Substitutions in a nanobody designed against a MerR family regulator

The target was a MerR family transcriptional regulator from Bacillaceae.

Target sequence: MHYYTKSQLAKKCNMPESTLHNRLDDFSEYFSPIEVNNQLYYKERDTYKLRVIQGMRTTKPAHSTSEIRKVLKEINKDFKKLDELEQFLNKIK

Starting nanobody, numbered sequentially along the chain: QVQLVETGGGLVQPGGSLRLSCAASGFDISSYHMGWARQVPGKGLEWVSYILTEGKTNYQDSVKGRFTISRDNAKSTVYLQMNSLKPEDTAVYYCATDSGNGYYFYDFDSWGQGTQVTVSS

Backbone model:
């Protein structure tokens, strides 16, 4: 599993760093970065959430912040279900 | 207070070996998954290996067969034996543990300060 700084994540998402910063700040409750040696890192799969935010902001009309939060909440529930499945598979190995 | 301290890094020639040690304090390592990650210059932080409480190990494909993770619960220490080292293994190596407070399975959230490994001729 790879972890990325904000700068690296911006490159992965083809997004200006200032835009990425604002998205992470606006939706901070849906991200759980880790801190290693005073540097924050985001999970590789956080790119899915950022791509959803960008996509929903570029529709016509753009989706509201409230609509985006509902989708991010469901994405996090889906990731939790995948993690629970991985835990089960590790138990039966 | 959870603390993890890595030692054993250094400069080594390609094909050489190093053994990293991670001394843990402030918690009982036998109850937690332990792991190693590395920061390669210009790239993100990537996991290298972890060892579960029940002893099961896992390795990144690029290090399988060359690196071995182990733990000694009585000494509160985790090891990474690194053999057949390559220049691409050059990185700062960090020890980590899953403190049990994460949202996700294998959410390693306590980290050491790191030890530099440099593989160069």
């Amino acid at each position: 599993m790879h972890y990325y700084t904000k700068s690296q994540l911006a490159k992965k998402c083809n997004m200006p760093e200032s835009t990425l910063h604002n998205r992470l700040d606006d939706f901070s409750e849906y991200f759980s970065p880790i801190e290693v040696n005073n540097q924050l890192y985001y999970k590789e799969r956080d790119t899915y959430k950022l791509r959803v935010i960008q996509g929903m902001r570029t529709t016509k009309p753009a989706h509201s912040t409230s609509e985006i939060r509902k989708v991010l909440k469901e994405i996090n529930k889906d990731f939790k279900k995948l993690d629970e499945l991985e835990q089960f598979l590790n138990k039966i190995k | 207070q959870v603390q993890l301290v890595e030692t054993g890094g250094g400069l080594v020639q390609p094909g050489g070996s190093l053994r990293l040690s991670c001394a843990a304090s402030g918690f009982d390592i036998s109850s937690y998954h332990m792991g190693w990650a590395r920061q390669v210059p210009g790239k993100g932080l990537e996991w290298v290996s972890y060892i579960l409480t029940e002893g099961k190990t896992n390795y990144q494909d690029s290090v399988k067969g060359r690196f071995t993770i182990s733990r000694d619960n009585a000494k509160s220490t985790v090891y990474l034996q690194m053999n057949s080292l390559k220049p691409e293994d050059t990185a700062v190596y960090y020890c980590a543990t899953d403190s049990g407070n994460g949202y996700y399975f294998y959410d390693f959230d306590s980290w050491g300060q790191g030890t530099q490994v440099t593989v160069s001729s």

All structures and binding effects described here were predicted by computation, and none was measured experimentally.

In the first trial, Leu52Arg/Glu54Asp underperformed the starting design in silico, leaving that design as the incumbent. Neither CDR2 position had been in steady contact with the target, and the variant could not be placed with confidence, so the contacts offered no explanation.

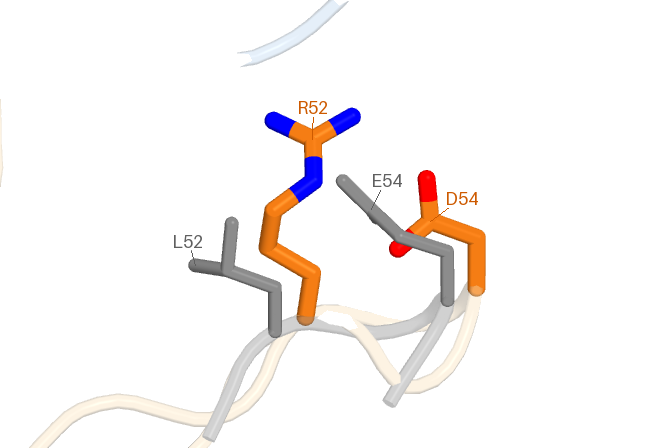
Leu52Arg/Glu54Asp, with old side chains gray and new ones orange; target residues, blue in the close-ups, are too distant to appear here. In every panel, a dashed line is a polar contact in that particular model; some don't hold up in repeat predictions, and the text doesn't count them.

Tyr106Leu/Phe108Lys, in CDR3, also underperformed in silico. The binder's Tyr106 had hydrogen-bonded to target Asn90, while Phe108 had grazed target Ile34. Leucine cannot form that side-chain bond, which may have mattered, but no reliable pose emerged.

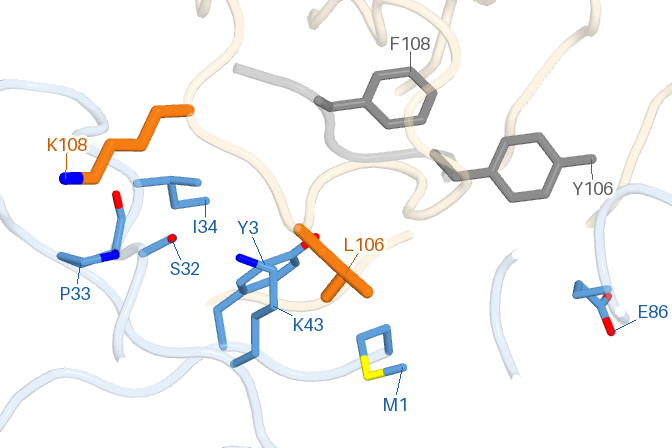
Tyr106Leu/Phe108Lys overlaid on the incumbent's pose, near target Tyr3, Ile34 and Lys43.

The third trial, Tyr103Ser/Tyr104Arg/Tyr106His/Phe108Leu, underperformed the incumbent in silico. The binder's Tyr103 had only brushed target Ser32, but Tyr104 had rested against target Lys43 and Arg45. An arginine beside those positive charges might have been repelled, although the uncertain pose left this conjectural.

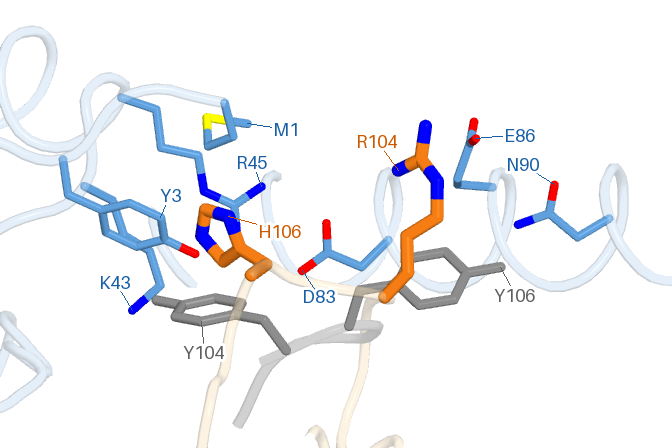
Tyr104Arg and Tyr106His overlaid on the incumbent's pose, near target Lys43, Arg45 and Asn90.

With Lys56Gly/Phe105Tyr/Tyr106Glu/Phe108Tyr, the nanobody again underperformed in silico. Its Lys56 had lain at the fringe of target Asn90 and Lys93, and its Phe105 had packed against Asp83 and Gln87 on a target helix. A hydroxyl at 105 and a carboxylate at 106 may have suited this partly acidic surface poorly, but their placement was unresolved.

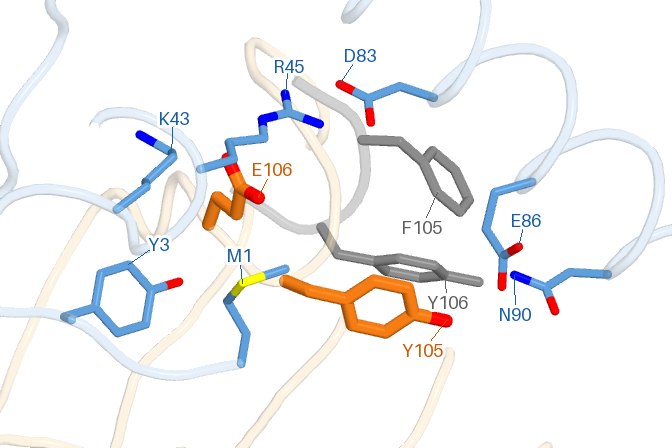
Phe105Tyr and Tyr106Glu overlaid on the incumbent's pose, near target Asp83, Glu86 and Asn90.

Phe105Ala/Tyr106Leu/Asp107Glu/Phe108Leu underperformed in silico in the fifth trial. It removed three aromatic rings and lengthened the binder's Asp107, which had formed a salt bridge with target Lys43. Either lost packing or a displaced charge could have accounted for the lack of a dependable pose.

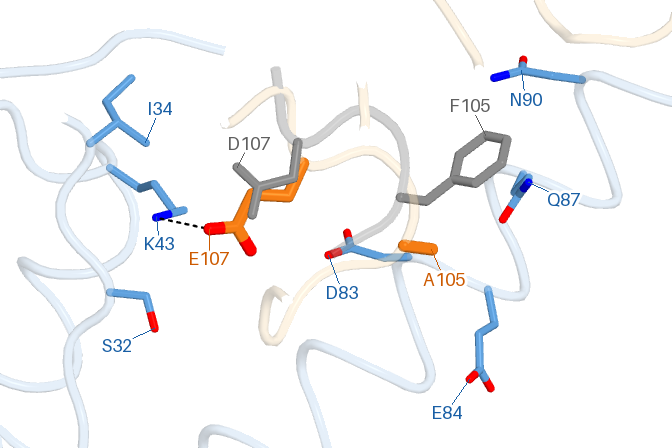
Phe105Ala and Asp107Glu near target Lys43, Asp83 and Gln87.

The incumbent also survived Phe105Tyr/Phe108Arg, which underperformed in silico. Both substitutions made hydrophobic side chains more polar, one against the target helix and one beside target Ile34. Polar groups are costly to bury without partners, though the modelled complex was too uncertain to show whether that happened.

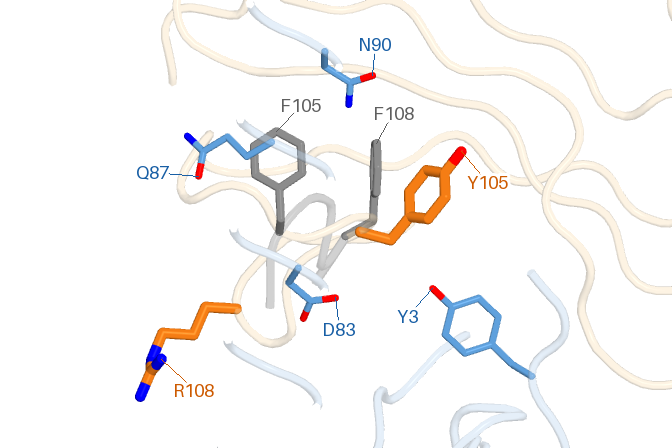
Phe105Tyr/Phe108Arg overlaid on the incumbent's pose, near target Tyr3, Asp83 and Gln87.

In the seventh trial, Phe105His/Asp107Lys underperformed in silico. Charge reversal at binder position 107 would have turned the attraction to target Lys43 into repulsion, and histidine offered the helix a smaller, more polar ring. Both were plausible causes, with no trustworthy pose to separate them.

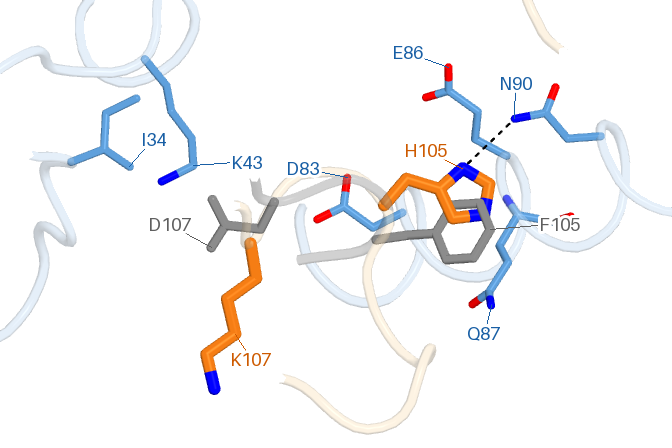
Phe105His/Asp107Lys near target Lys43, Asp83 and Gln87.

Next came Lys56Gln/Tyr104Asp/Phe105Asn/Tyr106Gln, which underperformed in silico. Three consecutive CDR3 rings that had met target Lys43, Arg45, Asp83, Gln87 and Asn90 gave way to smaller polar groups. The loop presumably kept too little packing surface, and its position on the target was undefined.

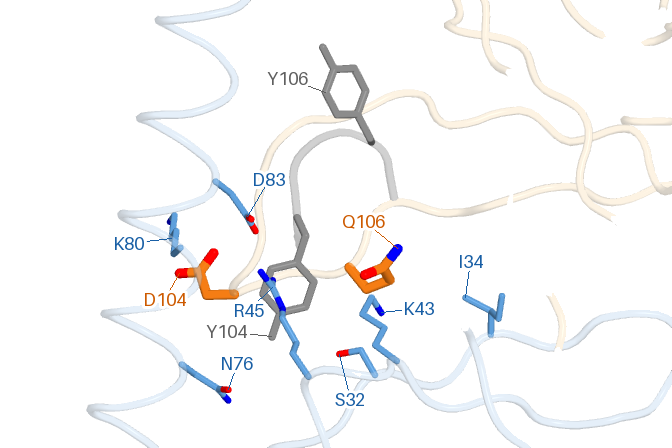
Tyr104Asp and Tyr106Gln overlaid on the incumbent's pose, near target Lys43, Arg45 and Asp83.

The ninth trial paired Phe105His/Phe108Arg and underperformed in silico, again without a credible pose. The binder's Tyr106 and Asp107 were intact, so retaining the partners of target Asn90 and Lys43 was apparently insufficient once both phenylalanines were replaced in this way.

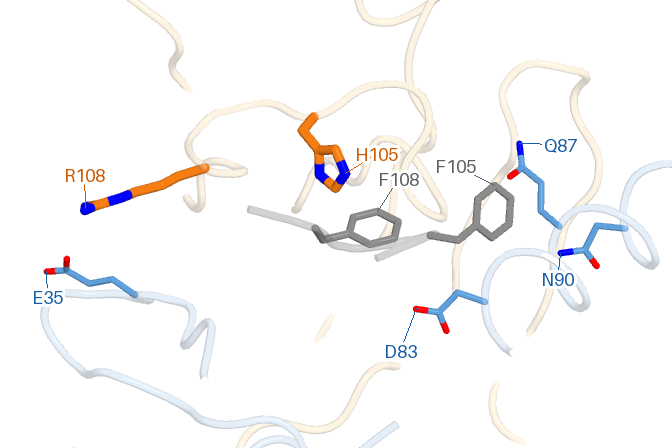
Phe105His/Phe108Arg overlaid on the incumbent's pose, near target Glu35, Asp83 and Gln87.

Tyr103Asp/Phe105Tyr/Tyr106Thr/Phe108Gln likewise underperformed in silico. Threonine kept a hydroxyl at binder position 106 but lacked the reach with which tyrosine had met target Asn90. With four substitutions and no settled pose, the cause could not be assigned.

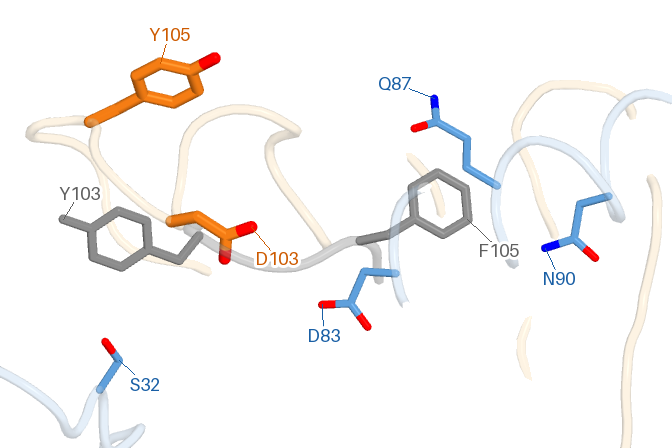
Tyr103Asp and Phe105Tyr overlaid on the incumbent's pose, near target Ser32, Asp83 and Gln87.

In the eleventh trial, Glu54Asp/Lys56Ser/Tyr103Ser/Phe108Trp outperformed the starting design in silico and became the incumbent. The binder's Asp54 formed a salt bridge with target Lys91, where glutamate had made no steady contact. Ser56 lay lightly against the same lysine, so removing the positive charge at 56 may have eased the approach. The binder's Ser103 brushed target Lys80, and Trp108 grazed target Tyr3 and Ile34.

Elsewhere, the binder's Asn58 gained packing on target Asn90, and Tyr106 gained packing on target Met1 and a backbone hydrogen bond with Tyr3, while Tyr104 left target Arg45. No substitution could be credited alone. Glu54Asp and Tyr103Ser had each appeared in an underperforming variant, which suggested that context mattered.

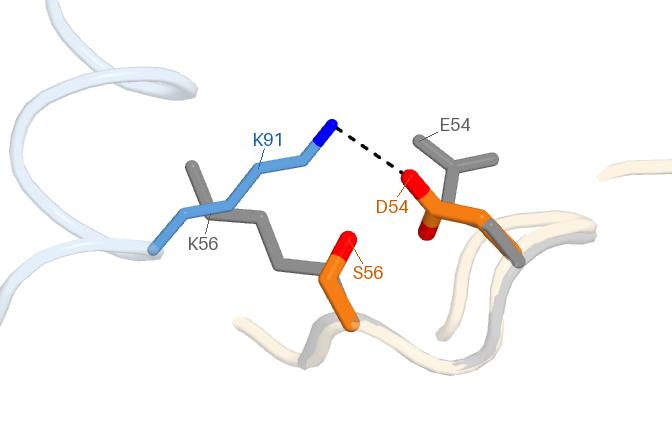
Lys56Ser and Glu54Asp near target Lys91, with the old binder overlaid on the new pose.

Asp28Thr/Tyr104Asn outperformed the new incumbent in silico by a wide margin and replaced it. Binder position 28, in CDR1, made no steady contact before or after. Tyr104 had by then been packing against and hydrogen-bonding to target Asn76, whereas Asn104 merely skirted target Arg45, Asn76, Lys80 and Asp83. The contacts therefore did not explain the gain. A small neutral residue may have fitted more easily among these mixed charges, but the effect of Thr28 was never separated.

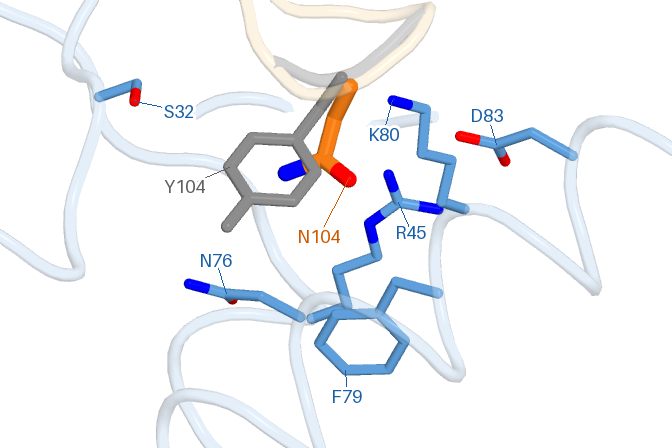
Tyr104Asn near target Arg45, Asn76, Lys80 and Asp83.

In the thirteenth trial, Leu52Arg/Asn58Glu underperformed severely in silico. The binder's Leu52, which had come to rest on target Gln87, gave way to an arginine lying against Asn90. Binder Asn58 had packed on and hydrogen-bonded to Asn90, whereas Glu58 sat near target Glu86. The lost bond and like-charge repulsion probably outweighed new packing between framework Tyr94 and target Asn37.

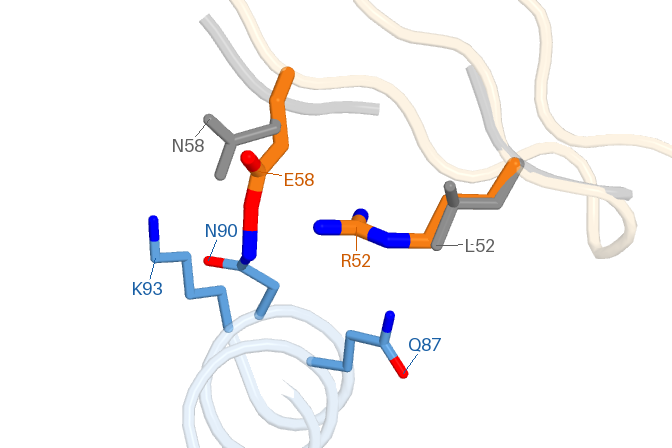
Asn58Glu and Leu52Arg near target Gln87, Asn90 and Lys93.

Phe105His/Tyr106Leu also underperformed in silico by a large margin. The binder's His105 only grazed target Asp83 and Gln87, where phenylalanine had packed. Leu106 kept a faint contact with target Tyr3 but lost the backbone hydrogen bond to it, along with the packing on Met1 and Asp83. Binder Leu52 also slipped off target Gln87. Large rings at 105 and 106 thus appeared to seat the loop and its surroundings.

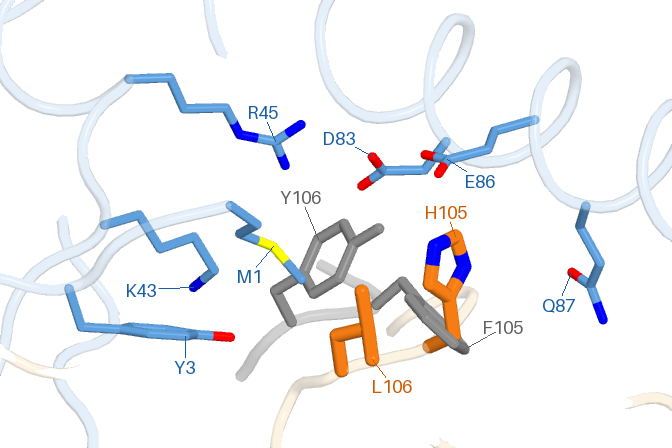
Tyr106Leu and Phe105His near target Met1, Tyr3, Asp83 and Gln87.

The fifteenth trial, Tyr50Glu/Leu52Val/Ser103Val/Asp107Glu, underperformed in silico. Binder position 50 lost its hydrogen bond to target Asn90, and Val52 no longer reached Gln87, against which Val103 now packed. The pose shifted: binder Phe105 moved from the helix to target Met1, His2 and Tyr3, and Tyr106 left Asp83. Glu107 lay near target Asp83 in place of the salt bridge with Lys43, so conserving the charge had not conserved the interaction.

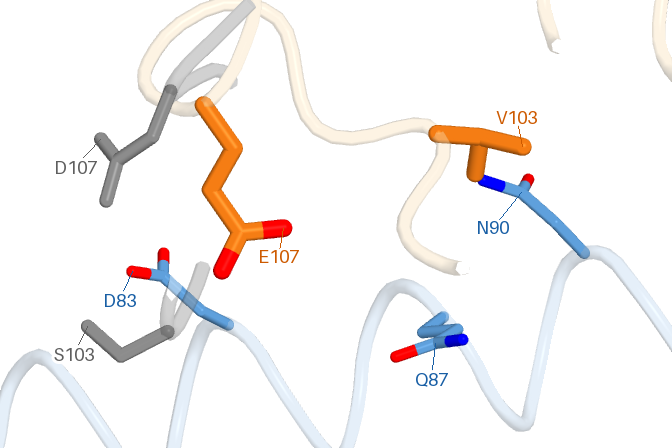
Asp107Glu and Ser103Val near target Asp83, Gln87 and Asn90, with the old binder overlaid on the new pose.

Ser103Gly/Tyr106Trp outperformed the incumbent in silico and was carried forward. The binder's Gly103 gave up only marginal contacts with target Ser32 and Lys80. Trp106 retained the packing on target Met1 and the backbone hydrogen bond to Tyr3, and exchanged Asp83 for Lys43. A broad indole ring suits both methionine and the long side chain of lysine, which may explain the gain, although added flexibility from glycine could have contributed.

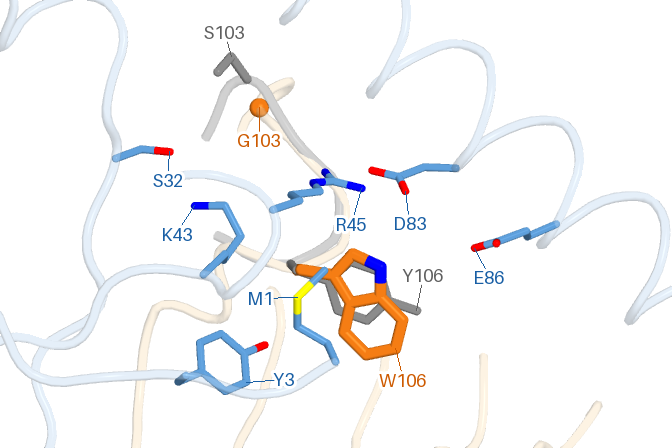
Tyr106Trp and Ser103Gly near target Met1, Tyr3, Lys43 and Asp83.

In the seventeenth trial, Ser56Phe/Thr57Ala/Asn58Ser/Gly102Val underperformed in silico. The binder's Phe56 packed on target Asn90 and Lys91, and Val102 gained a backbone hydrogen bond with target Lys80. However, Ala57 lost the backbone hydrogen bond that threonine had made with Asn90, and the shorter Ser58 kept neither the bond nor the packing of Asn58. The new contacts apparently failed to compensate for this polar network.

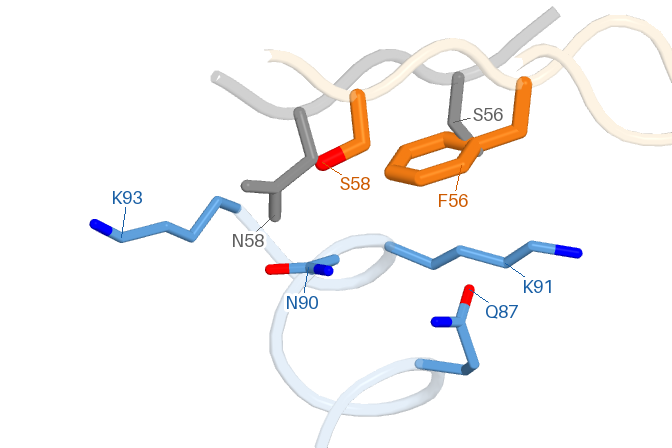
Ser56Phe and Asn58Ser near target Gln87, Asn90 and Lys91.

The best design was therefore the product of the sixteenth trial, carrying Asp28Thr/Glu54Asp/Lys56Ser/Tyr103Gly/Tyr104Asn/Tyr106Trp/Phe108Trp. It far outperformed the starting nanobody in silico, and its interface was predicted with confidence.

Final sequence: QVQLVETGGGLVQPGGSLRLSCAASGFTISSYHMGWARQVPGKGLEWVSYILTDGSTNYQDSVKGRFTISRDNAKSTVYLQMNSLKPEDTAVYYCATDSGNGGNFWDWDSWGQGTQVTVSS

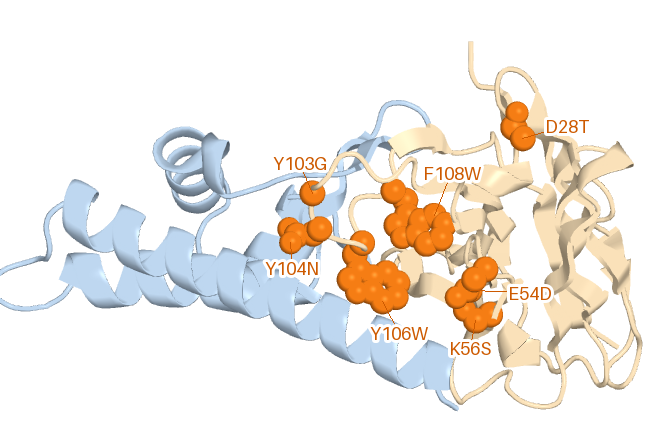
The final complex, with the target pale blue, the binder pale orange and side chains that differ from the start as orange spheres.

The predictions favored a binder that spanned the target's N-terminus, strands and C-terminal helix. Framework residues, never varied, held the first two regions. Binder Leu45 and Trp47 packed on and formed backbone hydrogen bonds with target Tyr3 and Met1, respectively. Binder Gln39 bonded to target Tyr41, Tyr94 and Gln113 bonded to target Asn37, and Trp111 covered target Ile34 and Val36.

In CDR3, the models favored phenylalanine at 105 against target Asp83 and Gln87, a large aromatic at 106 against target Met1 and Lys43, and aspartate at 107 to pair with Lys43. Small residues at 103 and 104 and tryptophan at 108 accompanied the gains. In CDR2, the preferred arrangement was Asp54 opposite target Lys91, serine at 56, and neutral polar Thr57 and Asn58 bonded to target Asn90.

Although every substitution was tested in combination, the predictions argued against replacing Phe105 or Asp107, shrinking the ring at 106, introducing arginine at 52, placing an acid near target Asp83 or Glu86, and trading the hydrogen bonds to target Asn90 for hydrophobic bulk.